The target is a DUF2267 domain-containing protein from Actinomycetota.

Target sequence: MGVDPSVNTRLYPYLTSLGDKVVAACPGRTADVIAHAIRGALGLPSPDIADLSAAESIVHMIAEQFVIDVHGVTEEQFASLKNHFDEPQIVAMLFRMALTDGLGKLEKVA

Starting minibinder sequence: NSEDKDLKKALEEILKALEEFFDAAIDEGAPPEVIKVVFDFAKDALKYIHYKLFGRNGEGSEEKKKIVEEAIEKLEKLYEKALKRFKEKEKKQ

All structures and binding changes described here are computational predictions, not laboratory measurements.

The first variant, L46G/F54Q, alters the binder's Leu46, which rests against target Phe95 from helix 2, and the loop residue Phe54, which touches target Glu87. It is predicted to destabilize the complex, and no reliable binding arrangement emerges. Glycine removes a hydrophobic side chain and favors helices poorly, either of which could contribute.

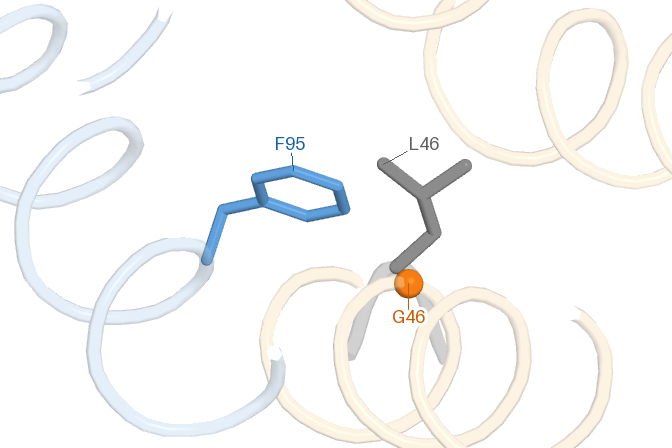
L46G beside target Phe95, with the old side chain in gray, the new one in orange and target residues in blue. In every panel, a dashed line is a polar contact in that particular model; the discussion ignores those that don't recur across predictions.

V34D/F54V changes Val34 in helix 2, which grazes target Leu11, and again removes the ring next to target Glu87. Predicted stability is essentially unchanged, so the starting design remains the parent. Asp34 lies against Leu11, binder Ile49 gains target Phe95, and Val54 makes no lasting contact. The Phe54 ring appears dispensable, which points toward L46G as the earlier liability.

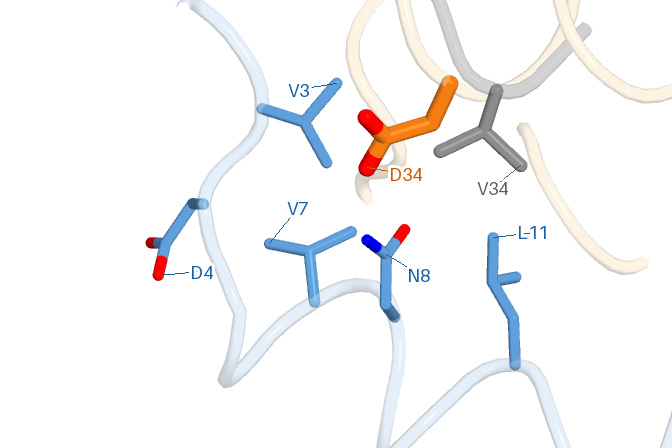
V34D with target Val7, Asn8 and Leu11.

In L18E/E59W, the binder gives up Leu18, which contacts target Leu18 and Phe95 from helix 1, and Glu59, a loop residue with no consistent partner. The pair is predicted to be about neutral and is not kept. Glu18 retains only target Leu18, while Trp59 reaches target Lys82. The loss and gain may cancel, or both may be minor.

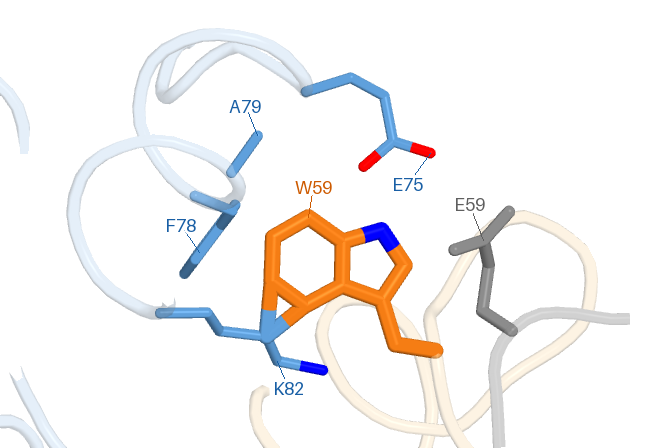
E59W with target Glu75, Phe78 and Lys82.

P31L/L46F/I49A combines a change at loop residue Pro31, which skims target Val7, with two in helix 2, where Leu46 meets target Phe95 and Ile49 meets target Val91 and Leu94. The prediction is a less stable complex. Leu31 only brushes target Asp4, and Phe46 and Ala49 hardly reach their former partners. Alanine is probably too short, and phenylalanine may be the wrong shape for this hydrophobic patch.

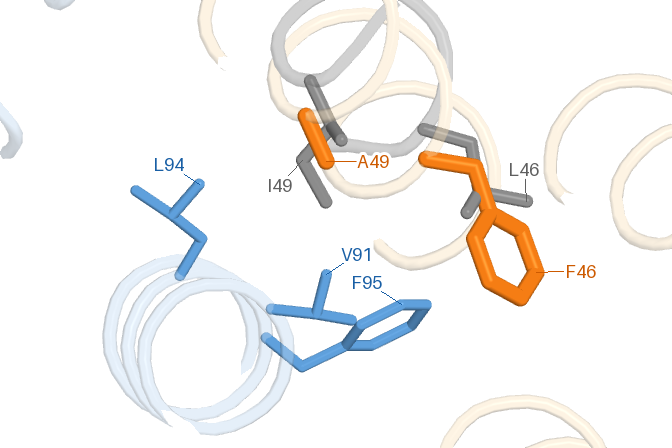
I49A and L46F with target Val91, Leu94 and Phe95.

L7F/I14P/F21L alters helix 1, where Leu7 touches target Val91, Ile14 touches target Phe95, and Phe21 covers target Leu15 and Leu18. No appreciable change in stability is predicted, and the parent stands. Phe7 adds target Glu87 and Pro14 adds target Val22, but Leu21 keeps only Leu15. Binder Ala17 and Leu53 also lose target Lys21 and Ile90, respectively. The contacts do not explain why a helix-breaking proline is tolerated.

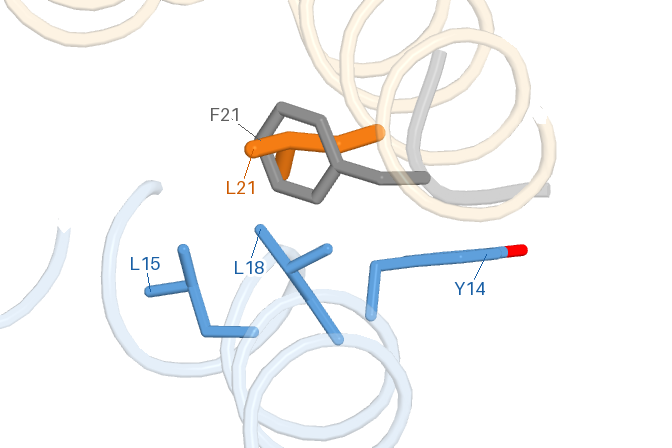
F21L with target Tyr14, Leu15 and Leu18.

E28A/A42R replaces Glu28, which lies against target Leu11 from helix 1, and Ala42, which faces target Phe95 from helix 2. This variant is predicted to destabilize the complex severely, leaving its arrangement uncertain. A long, charged arginine may not fit against the aromatic ring, although shortening Glu28 could also be costly.

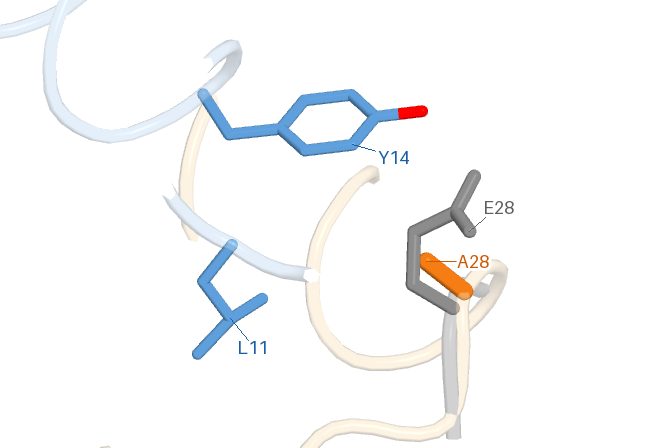
E28A, with the variant superimposed on the parent's pose, near target Leu11 and Tyr14.

A17E/E28G changes Ala17, which touches target Lys21, and removes the Glu28 side chain from target Leu11. Destabilization is predicted, with no dependable placement of the binder. Glutamate could in principle pair with Lys21, but any such benefit appears outweighed, perhaps by lost packing or a looser helix at position 28.

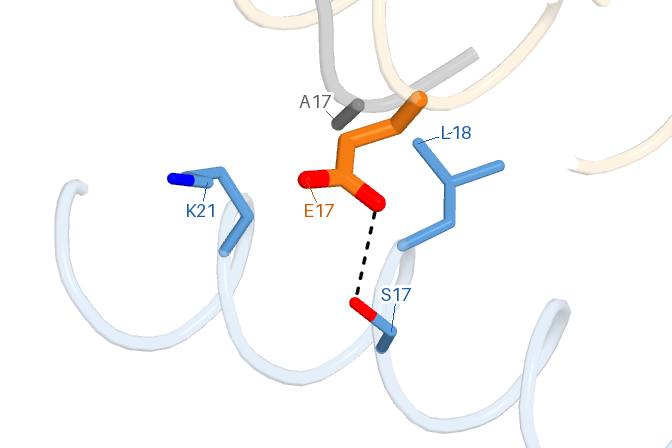
A17E with target Ser17, Leu18 and Lys21.

A25V/E28I/Y48L replaces two neighbors of target Leu11, Ala25 and Glu28, along with Tyr48 in helix 2. The tyrosine contacts target Val70, Phe78 and Leu94 and hydrogen-bonds to the Val70 backbone. The changes are predicted to destabilize the complex, and the binding arrangement is unresolved. Leucine lacks tyrosine's reach and hydroxyl, while two β-branched residues may strain helix 1.

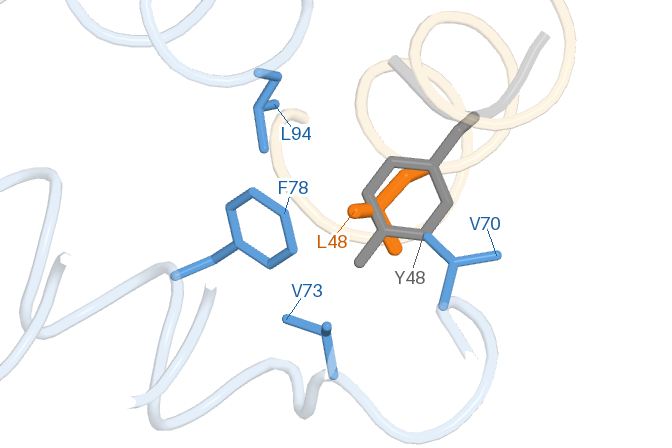
Y48L with target Val70, Val73, Phe78 and Leu94.

I14Q/K52L changes Ile14, next to target Phe95, and Lys52 in helix 2, which touches target Phe78, forms a salt bridge with target Glu75 and hydrogen-bonds to the backbone of target Val73. It is predicted to stabilize the complex and becomes the parent. Gln14 keeps Phe95, and Leu52 nestles among target Val73, Phe78 and Leu94. Binder Tyr48 shifts from Leu94 to target Phe66, and binder Glu59 pairs with target Lys82, while binder Val37 and Leu53 lose target Leu106 and Ile90. The largely nonpolar pocket plausibly prefers leucine to lysine, though neither change is tested alone.

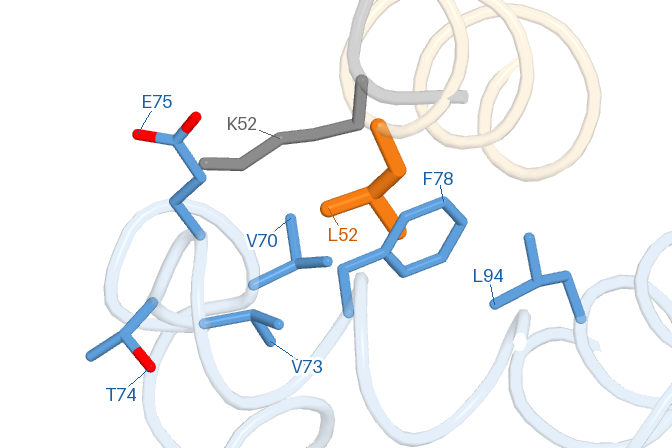
K52L with target Val73, Glu75, Phe78 and Leu94.

On this parent, A10V/E20R/A45I alters Ala10, which has no stable contact, Glu20, which grazes target Lys21, and Ala45, which sits against target Phe95 from helix 2. A large loss of stability is predicted, and the binder cannot be placed with confidence. Isoleucine may crowd a closely packed site, and Arg20 could be repelled by Lys21.

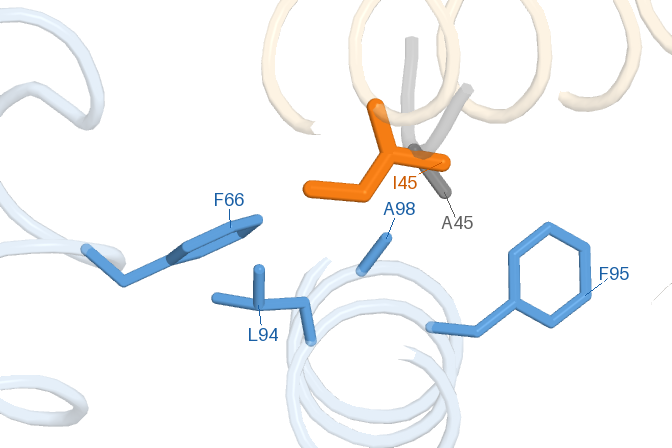
A45I with target Phe66, Leu94, Phe95 and Ala98.

Q14F/A45V enlarges two binder residues that both touch target Phe95. It is predicted to destabilize the complex strongly, again without a reliable arrangement. Together with the preceding variant, this suggests little room at position 45, although the ring at position 14 may share the responsibility.

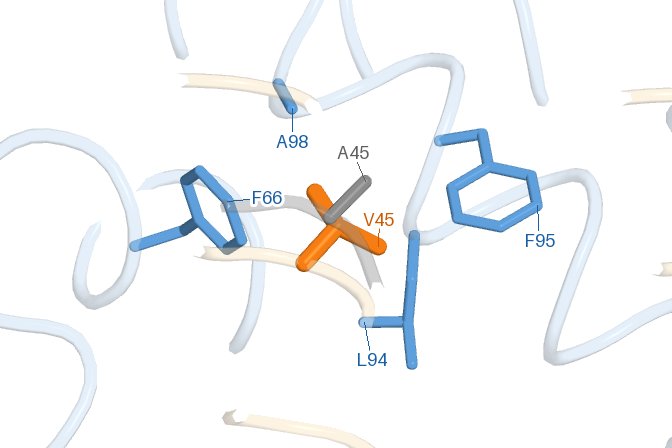
A45V with target Phe66, Leu94, Phe95 and Ala98.

A24G/F41I/E90R changes Ala24 in helix 1, against target Tyr14; Phe41 in helix 2, against target Gly102 and Leu103; and Glu90 in helix 3, away from the interface. The result is a large predicted stabilization, and all three changes pass to the new parent. The Gly24 backbone hydrogen-bonds to Tyr14, Ile41 fits against target Ala98, Leu99 and Gly102, and binder Phe21 contacts target Leu18. Arg90 stays out of contact. The smaller residues at 24 and 41 may let the helices approach more closely, but their individual contributions are unknown.

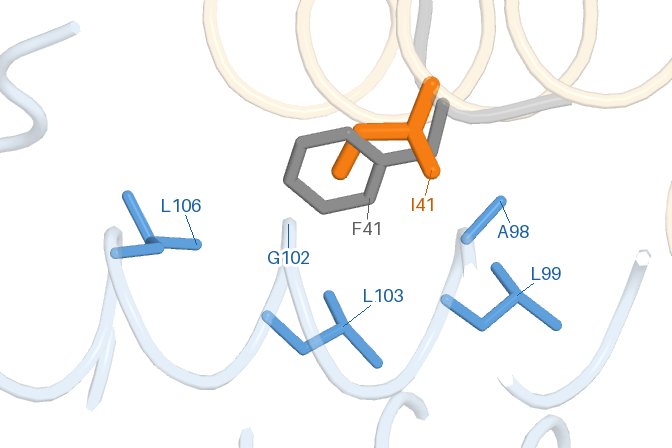
F41I with target Ala98, Leu99, Gly102 and Leu103.

A17V/N57Y replaces two marginal contacts, Ala17 with target Lys21 and the loop residue Asn57 with target Glu75. The complex is predicted to be less stable than the parent's. Val17 now presses against Lys21, and Tyr57 only skims Glu75 and target Lys82. These contacts offer no clear explanation, though valine favors a helix less than alanine does.

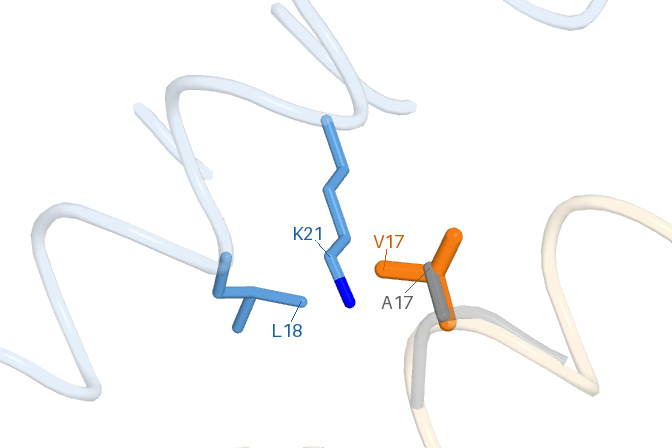
A17V with target Leu18 and Lys21.

L53F/G55R changes Leu53, which touches target Phe78 from the end of helix 2, and Gly55, a loop residue without a regular partner. Predicted to stabilize the complex, this variant becomes the parent. Phe53 spans target Phe78, Glu87 and Ile90. Arg55 lies along target Glu75 and takes over a hydrogen bond to the target Val73 backbone from binder Arg56. Broader aromatic packing and a positive charge beside an acidic loop may both help.

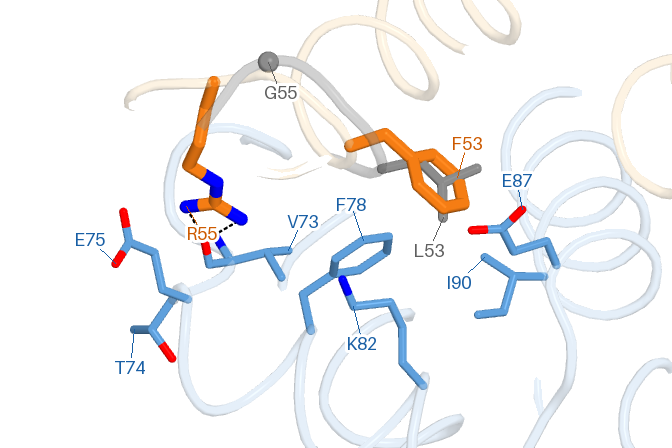
L53F and G55R with target Val73, Glu75, Phe78, Glu87 and Ile90.

E33S/Y51F alters helix 2 at Glu33, which contacts target Val7 and Leu11, and Tyr51, which contacts target His71. Stability is predicted to stay about the same, and the parent is retained. Ser33 only grazes Val7, Phe51 keeps His71, and binder Glu20 forms a salt bridge with target Lys21. The Tyr51 hydroxyl seems to contribute little.

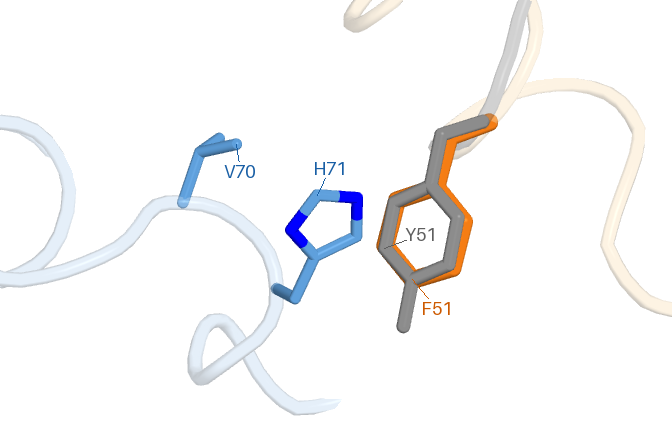
Y51F with target Val70 and His71.

E28G/A45R/Y48D replaces Glu28, now resting on target Tyr14, Ala45, against target Phe95, and Tyr48, against target Phe66 and Val70. These changes are predicted to destabilize the complex markedly. Gly28 scarcely reaches Tyr14, Arg45 contacts Phe66 and target Ala98 instead of Phe95, and Asp48 keeps only Val70. Binder Ala30 and Val34 also lose Tyr14, and binder Ile41 loses target Leu99. Two charges on a hydrophobic surface, one at a site that seems cramped, probably disturb the wider packing.

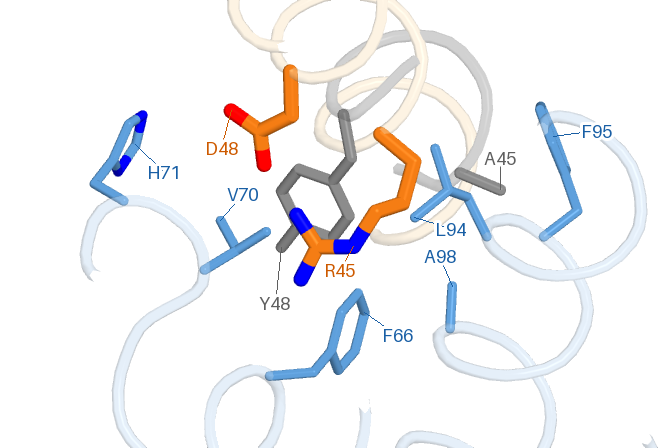
A45R and Y48D with target Phe66, Val70, Phe95 and Ala98.

E28Q/A42L/R55Y changes Glu28, against target Tyr14; Ala42, lightly touching target Phe95; and Arg55, which engages target Glu75 and the Val73 backbone. A steep fall in stability is predicted. Gln28 barely meets Tyr14, and Tyr55 has no persistent contact, although binder Arg56 recovers the hydrogen bond. Leu42 packs against Phe95, but binder Leu11 loses target Val91. Extra bulk at position 42 may wedge the surfaces apart, compounding the loss of Arg55.

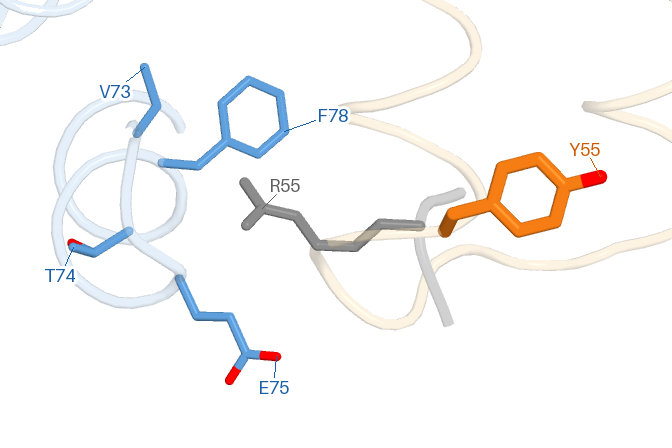
R55Y with target Val73, Thr74, Glu75 and Phe78.

The best design carries I14Q/A24G/F41I/K52L/L53F/G55R/E90R. It is predicted to form a much more stable complex than the starting binder, with a confidently modelled interface.

Final sequence: NSEDKDLKKALEEQLKALEEFFDGAIDEGAPPEVIKVVFDIAKDALKYIHYLFFRRNGEGSEEKKKIVEEAIEKLEKLYEKALKRFKEKRKKQ

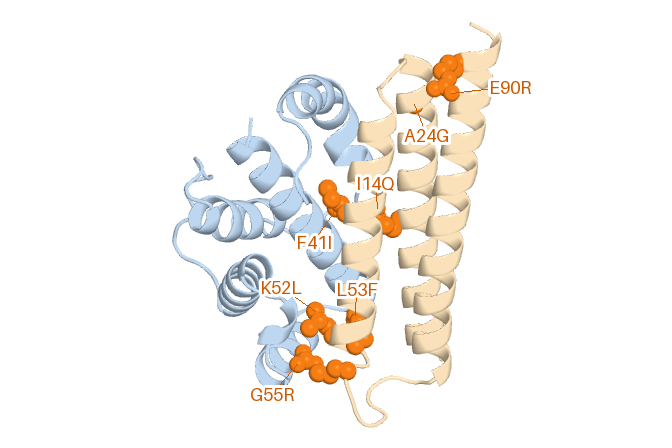
The final complex, with the target in pale blue, the binder in pale orange and side chains that differ from the start as orange spheres.

The predictions favor a binder whose helix 2 lays closely fitted nonpolar side chains along the target's hydrophobic face. Ile41 covers target Ala98, Leu99 and Gly102, while Leu46 and Ile49 supply medium-sized aliphatic packing around target Val91, Leu94 and Phe95. Tyr48 places a ring against target Phe66 and Val70, and Leu52 and Phe53 pack around target Phe78. At the edges, the favored design has positive residues near target acids, with Arg55 at Glu75 and Lys64 at Glu87. Helix 1 contributes Phe21 against target Leu18, and Gly24 and Glu28 near target Tyr14.

The predictions argue against enlarging Ala42 or Ala45, shrinking Leu46, Tyr48 or Ile49, or adding charge on the hydrophobic face of helix 2. Every variant replacing Ala17 or Glu28 is also predicted to be less stable, whereas positions 33, 51 and 54 appear more permissive. Because every variant combines several changes, these preferences for individual positions remain inferences.